# A Minibinder Against a Sphingomonas Thermonuclease Family Protein

A valine on one strand of the target lay amid side chains from two of the binder's helices. The target was a thermonuclease family protein from Sphingomonas, and the binder an 80-residue miniprotein. All structures and binding effects here came from computational prediction, not laboratory measurement.

Target sequence: MILPLLALVTAGKQFPCKVVSVHDGDGPIHCASGASVRLAGIQAPDFADAEPCRKGRAEFVCSDRAATEARDRMRKLIQGRTLDCTAAGRSYRRIVATCRLGAADLSCLAIQRGIATRWQKYDRQRVLVRCEPKRLLHLNAG

Starting binder: QLLSIDEFYDLFFRRYFPNDDGDPAEEQLTAAEIERFIALLDRDERRRGGRLSAADARKREIFREFLQALLAKARAREAQ

The predicted pose of the binder on its target:
């Protein structure tokens, strides 16, 4: 059996991703190389027929409208562009990675643009906390 | 009929990557199927007579690169 090239990617390895397609707002992102990338530490709304939504998992935002909007916004941001990615691990056939669009961390940009939210469970080192918009907490506005 | 690049993406990915939570059907792609998609893309471009925006032309170039990579893999599998 010939091992797929993706099975040889190890944590810390840097690789480019020429973006062909974006399936959801947080991935998978399909690269021209054949790699499939899941953006680390973020979560976008899911389509109603996705497994977490079919199973009724409350922590997921399940909305075809929201999922379509997030996907389309991510497509507009990165489709046809090249990302500079660093592998953090694997999930099935996907490379879990941090990716940069130019100088910007893409997970952070996605949070700032409202495409996705920080997924605390998978950002245990809190590297994305600073990317969350500060809520305007105006107790004095009331 | 002319298709946008997004329609080509959706046509291809809906057929072969229908489930974002499961494994893609990539290993079941035949070289002939991939060749047909490349031909569809080529036919569309000929019918446009080269009238593509720079952004659309770049997206199509990247899609071709992806399809060629998949084609090479499919040919290798089929040769075994």
């Amino acid at each position: 059996m010939i091992l797929p090239l993706l099975a040889l990617v190890t944590a810390g390895k840097q690789f480019p991703c020429k973006v062909v397609s974006v399936h959801d707002g947080d991935g998978p992102i399909h690269c021209a190389s054949g790699a499939s990338v899941r953006l680390a530490g973020i979560q976008a709304p899911d389509f109603a027929d996705a497994e977490p939504c079919r199973k009724g998992r409350a922590e997921f935002v399940c909305s075809d409208r929201a999922a379509t909007e997030a996907r389309d916004r991510m497509r507009k941001l990165i489709q046809g562009r090249t990302l500079d990615c660093t592998a953090a691990g694997r999930s099935y056939r996907r490379i879990v990675a941090t990716c940069r669009l130019g100088a910007a961390d893409l997970s952070c940009l996605a949070i700032q643009r409202g495409i996705a939210t920080r997924w605390q469970k998978y950002d245990r080192q809190r590297v994305l906390v600073r990317c969350e918009p500060k809520r305007l907490l105006h107790l004095n506005a009331g | 009929q002319l298709l946008s690049i997004d329609e080509f993406y959706d046509l291809f990915f809906r057929r072969y990557f229908p489930n974002d939570d499961g494994d893609p059907a990539e290993e079941q792609l035949t070289a002939a199927e991939i060749e047909r998609f490349i031909a569809l893309l080529d036919r569309d471009e000929r019918r446009r007579g080269g009238r593509l925006s720079a952004a659309d032309a770049r997206k199509r170039e990247i899609f071709r690169e992806f399809l060629q990579a998949l084609l090479a893999k499919a040919r290798a599998r089929e040769a075994q």

That valine, Val20, met binder Tyr9 and Phe13 from helix 1, and Ile62, Phe63 and Phe66 from helix 3. Each mutant was built on the running best and compared with it.

## F13T

Against the target, F13T made for a worse predicted binder. Phe13 had rested against target Val20, Ser21 and His30, whereas the mutant could not be placed reliably. Threonine was probably too small and polar to cover that surface.

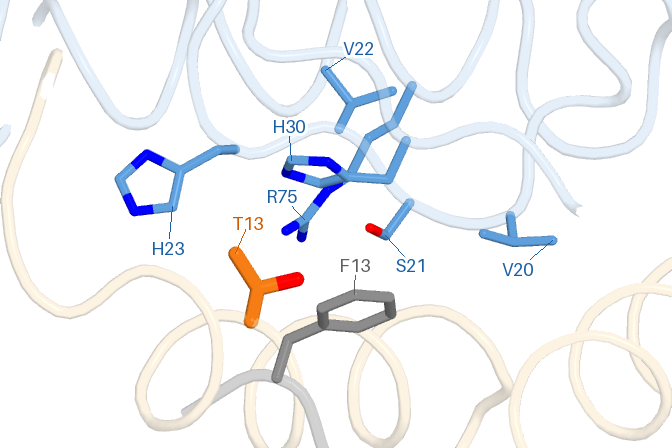
F13T near target Val20, Ser21 and His30, with the old side chain gray, the new one orange and target residues blue. Throughout, dashed lines are the polar contacts of just the one model drawn; some don't hold up in repeat predictions, and the text doesn't count them.

## F17N/F63L/F66M

Introducing F17N/F63L/F66M lowered predicted binding. Loop residue Phe17 had touched target His30, Phe63 had met Val20, and Phe66 had covered Val20, Ala32 and Gly34. No dependable complex emerged. Losing the aromatic surfaces plausibly hurt, but no single substitution could be blamed.

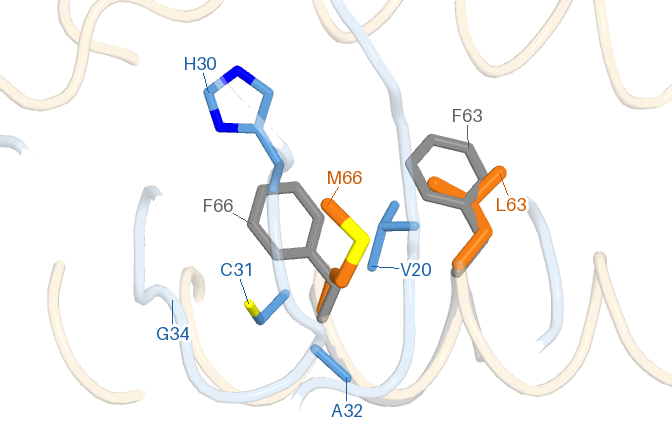
F63L and F66M laid onto the earlier pose, near target Val20, Ala32 and Gly34.

## D21L

The D21L mutant was predicted to bind about as strongly as the running best. In the loop, Asp21 had grazed target Pro52; leucine lay against target Tyr92 and made a backbone-to-backbone hydrogen bond with Arg93. These contacts brought no evident benefit, and Asp21 stayed.

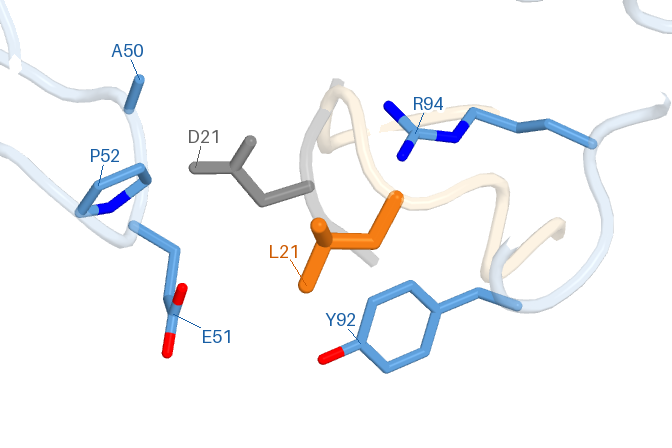
D21L near target Pro52, Tyr92 and Arg94.

## E65D

E65D made for a poorer binder in the model. Glu65, on helix 3, had formed a salt bridge with target Lys18 and touched Ala32; the mutant's placement was uncertain. Aspartate kept the charge but, being one carbon shorter, may have lacked the reach.

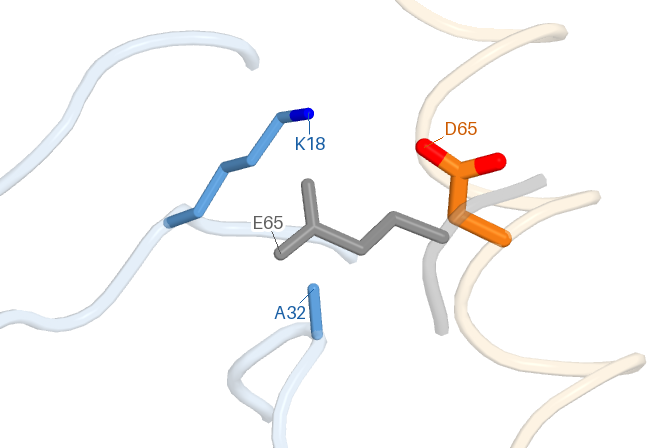
E65D near target Lys18 and Ala32.

## D6N

Introducing D6N raised predicted binding. Asp6, on helix 1, had only brushed target Gln79, but asparagine hydrogen-bonded to it, and binder Tyr9 gained contact with target Ser21. A neutral side chain may have suited this spot better than a carboxylate. This mutant became the running best.

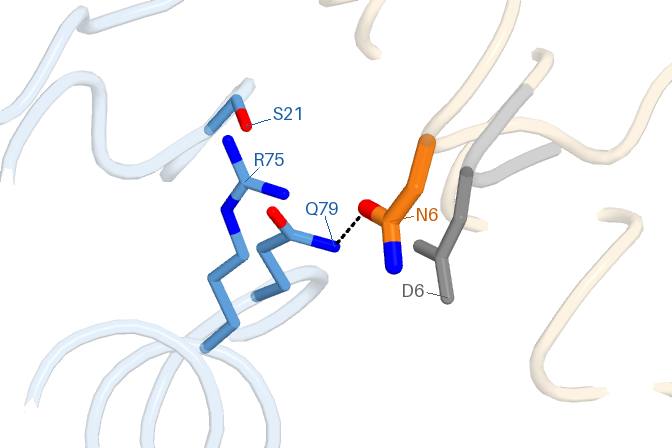
D6N near target Ser21, Arg75 and Gln79.

## E26I

The E26I mutant was expected to bind less strongly than the running best. Loop residue Glu26 had scarcely reached target Arg93, and the mutant had no trustworthy pose. So faint a contact explained little, though a negative charge near the arginine might have helped.

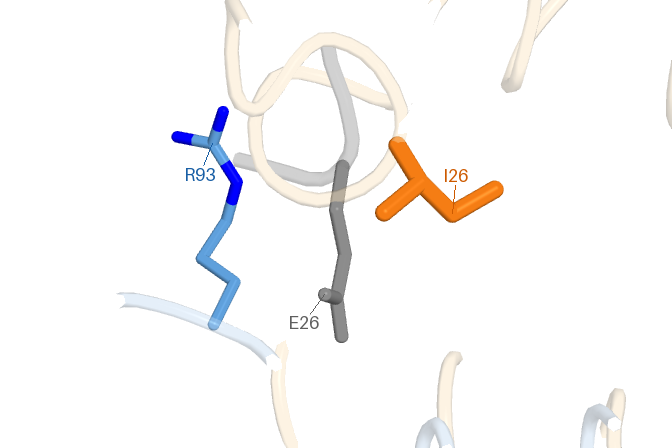
E26I near target Arg93.

## K73R

Against the target, K73R made for an essentially unchanged predicted binder. Neither positive side chain held a steady target contact from helix 3, although binder Phe66 lost touch with target Gly34. The substitution was not kept.

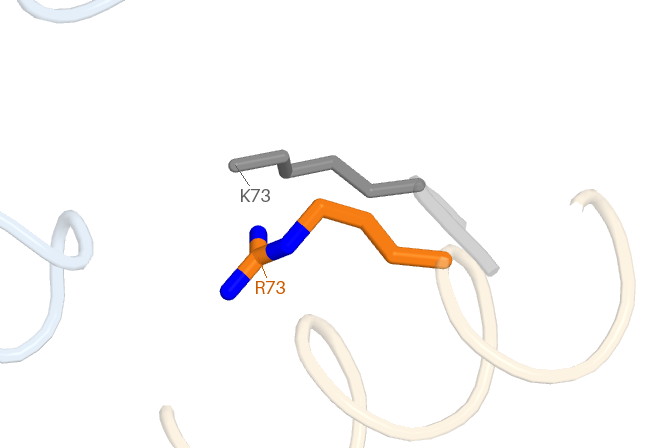
K73R, with no target residue close enough to draw.

## D20H

Introducing D20H left predicted binding about level. In the running best, loop residue Asp20 had just skimmed target Arg94. Histidine met target His23, Phe47 and Asp49, hydrogen-bonding to the last. Binder Asp21 gained links to target Glu51 and Arg54, while binder Asp23 exchanged its salt bridge with Arg93 for one with Arg94. The loop apparently had comparable alternative arrangements, and Asp20 stayed.

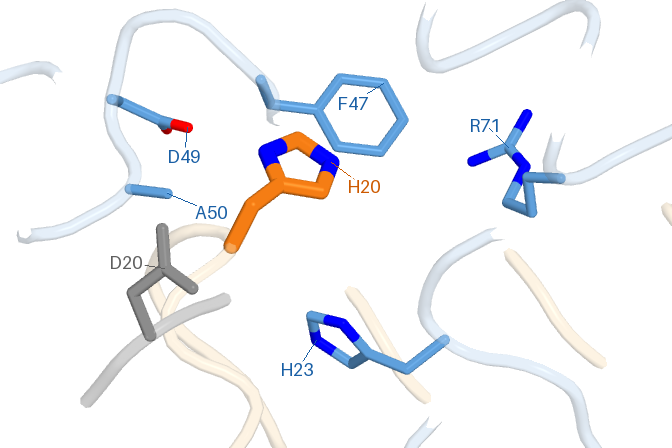
D20H near target His23, Phe47 and Asp49, with the old binder laid onto the new pose.

## E65W

The E65W mutant was predicted to bind far less strongly than the running best, and its position on the target was unresolved. Tryptophan could not replace the salt bridge to target Lys18 and may have crowded Ala32. Together with E65D, this suggested that both charge and length mattered.

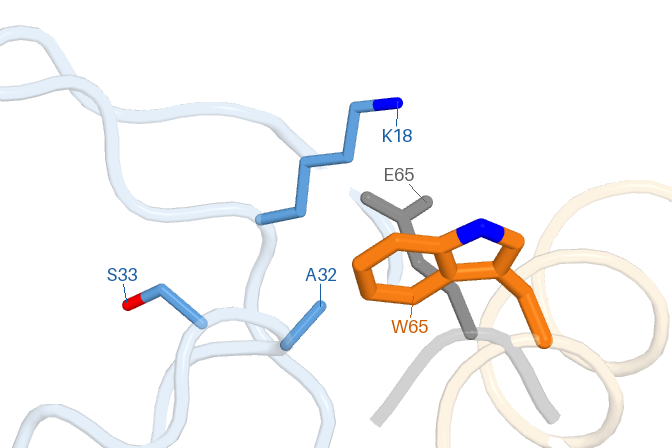
E65W near target Lys18, Ala32 and Ser33.

## D10G

D10G made for a far worse binder in the model. Asp10 had paired with target Arg75, and no reliable complex formed without it. Glycine removed the salt bridge, and its flexibility may also have loosened helix 1.

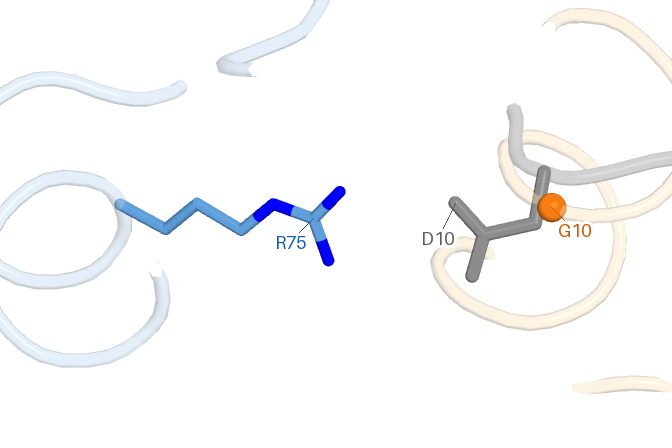
D10G near target Arg75.

## N6Y

Introducing N6Y left computed binding roughly intact. Tyrosine leaned against target Gln79 in place of the hydrogen bond; binder Tyr9 lost target Ser21, and binder Asp23 lost Arg93. Neutrality at position 6 therefore seemed more important than that particular bond. Asn6 was retained.

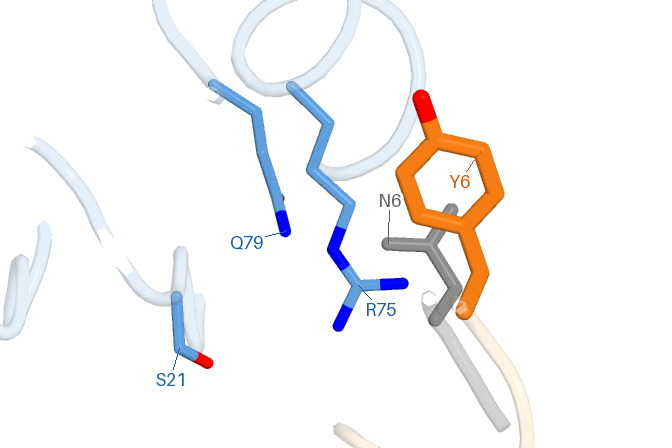
N6Y near target Ser21, Arg75 and Gln79.

## D10K

The D10K mutant was expected to bind far more weakly than the running best and could not be positioned with confidence. Lysine put a positive charge where aspartate had paired with target Arg75. Because it fared badly despite suiting helices, the lost salt bridge was the likeliest cause shared with D10G.

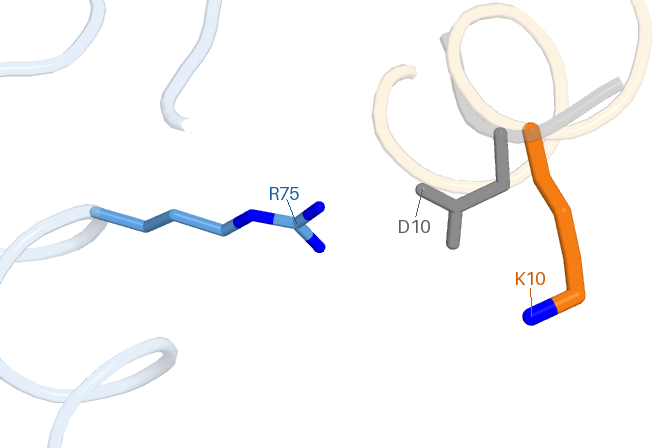
D10K laid onto the earlier pose, near target Arg75.

## P18G/F66Y/K73R

Against the target, P18G/F66Y/K73R made for a better predicted binder. Loop position 18 had no steady contact before or after, Tyr66 kept phenylalanine's contacts with target Val20, Ala32 and Gly34, and Arg73 grazed Ser33 and Gly34. In the loop, Asp20 approached the like-charged target Asp49, Asp21 bonded to the backbone of Glu51, and Asp23 lost Arg93. K73R alone had changed little, but the gain could not be assigned to any one substitution. All three were carried forward.

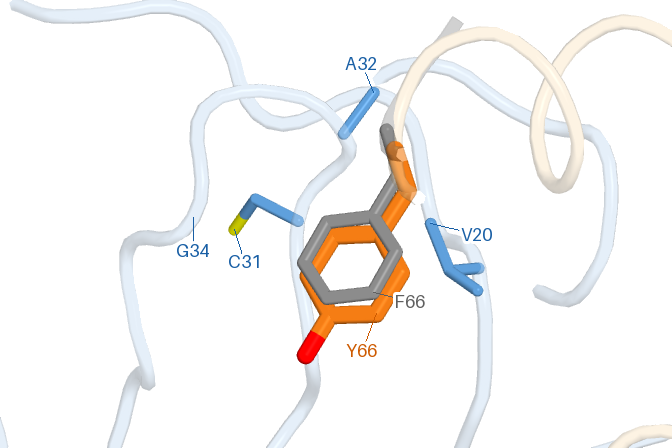
F66Y near target Val20, Ala32 and Gly34.

## A74I

Introducing A74I greatly raised predicted binding, and it joined the running best. Neither residue made steady target contact from helix 3, and binder Asp21 lost its bond to target Glu51, so the contacts did not explain the gain. The larger hydrophobic side chain may have steadied the binder's own fold.

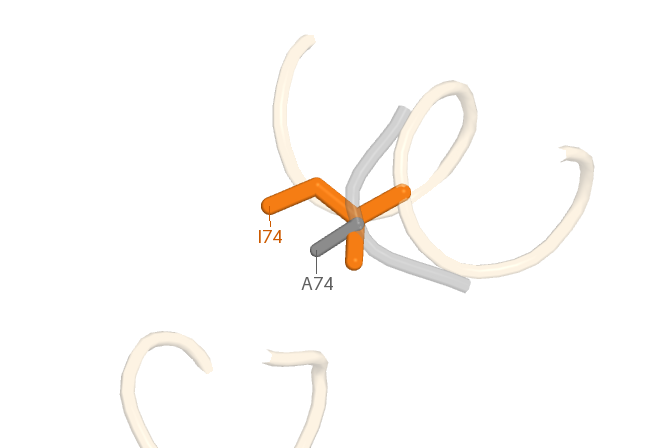
A74I, with no target residue close enough to draw.

## F17R

The F17R mutant was predicted to bind less strongly than the running best. By now Phe17 had no steady target contact, nor did arginine, while binder Asp23 gained hydrogen bonds to target His30 and Ser36. The contacts left the decline unexplained; perhaps the ring had supported the loop.

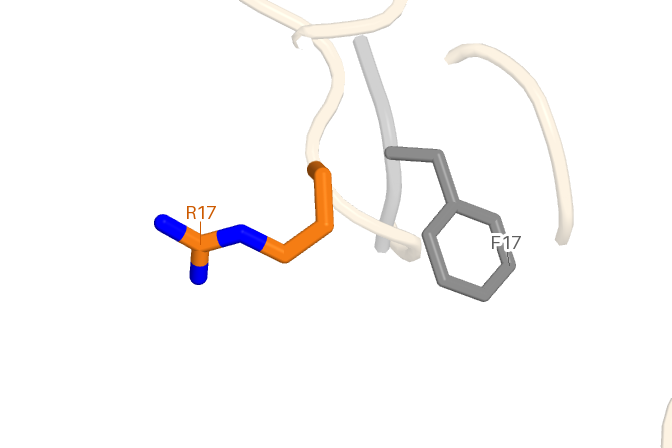
F17R, with no target residue close enough to draw.

## D23E

D23E made for a far worse binder in the model. Glutamate kept this loop position's salt bridge with target Arg94, touched Pro28 and Arg93, and hydrogen-bonded to Ser36. However, the binder shifted, and its Tyr9 lost target Ser21. The longer side chain may have gained local contacts at the expense of overall fit.

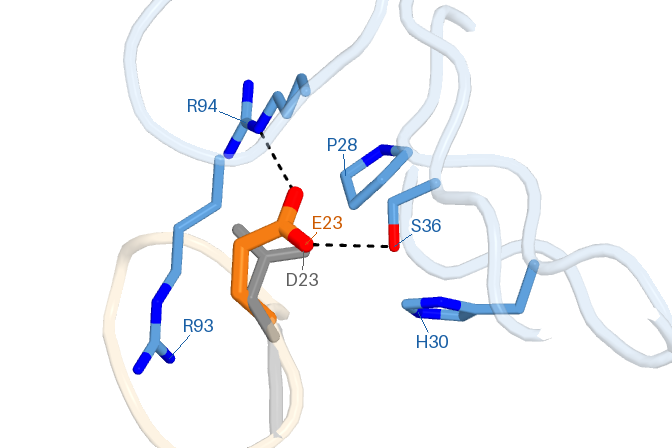
D23E near target Pro28, Ser36, Arg93 and Arg94.

## Y66M

Introducing Y66M sharply lowered predicted binding and left the binding mode uncertain. Tyr66 had covered target Val20, Ala32 and Gly34. These small residues probably suited a flat ring, whether tyrosine or phenylalanine, better than flexible methionine.

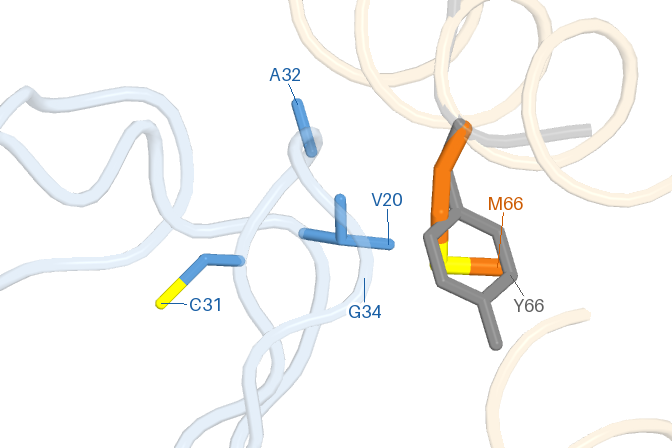
Y66M near target Val20, Ala32 and Gly34.

## The Final Design

The best design overall carried D6N/P18G/F66Y/K73R/A74I. It was predicted to bind far better than the starting binder, with a confidently modelled interface.

Final binder: QLLSINEFYDLFFRRYFGNDDGDPAEEQLTAAEIERFIALLDRDERRRGGRLSAADARKREIFREYLQALLARIRAREAQ

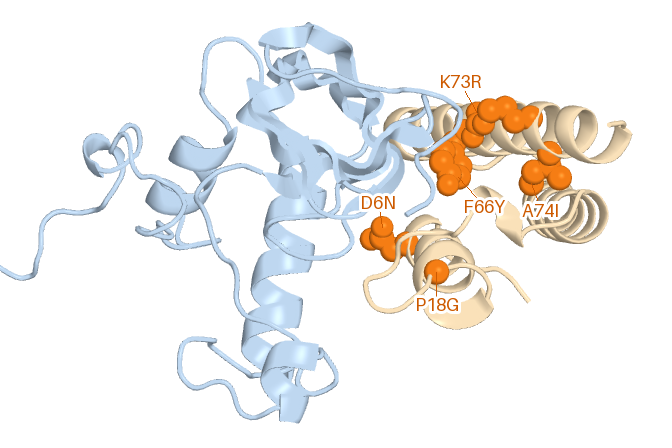
The final complex, with the target pale blue, the binder pale orange and side chains that differ from the start as orange spheres.

## What the Target Wanted

The predictions favored a hydrophobic cover over target Val20, with aromatic rings at binder positions 13 and 66. Binder Tyr9, which also hydrogen-bonded to the valine's backbone, completed it with Ile62 and Phe63, though none of these three was tested alone.

Around that cover, they favored acids of suitable length facing the target's bases: Asp10 for Arg75, Glu65 for Lys18 and Asp23 for Arg94. Binder Glu27 also paired with Arg93 but was never varied. A neutral residue at position 6 suited target Gln79, and Ile74, Phe17 and Glu26 were preferred despite little or no direct contact.

The changes to avoid, by these predictions, were replacing the central rings with nonaromatic side chains and removing, reversing or resizing the paired acids. Extra loop contacts alone were no sign of better predicted binding.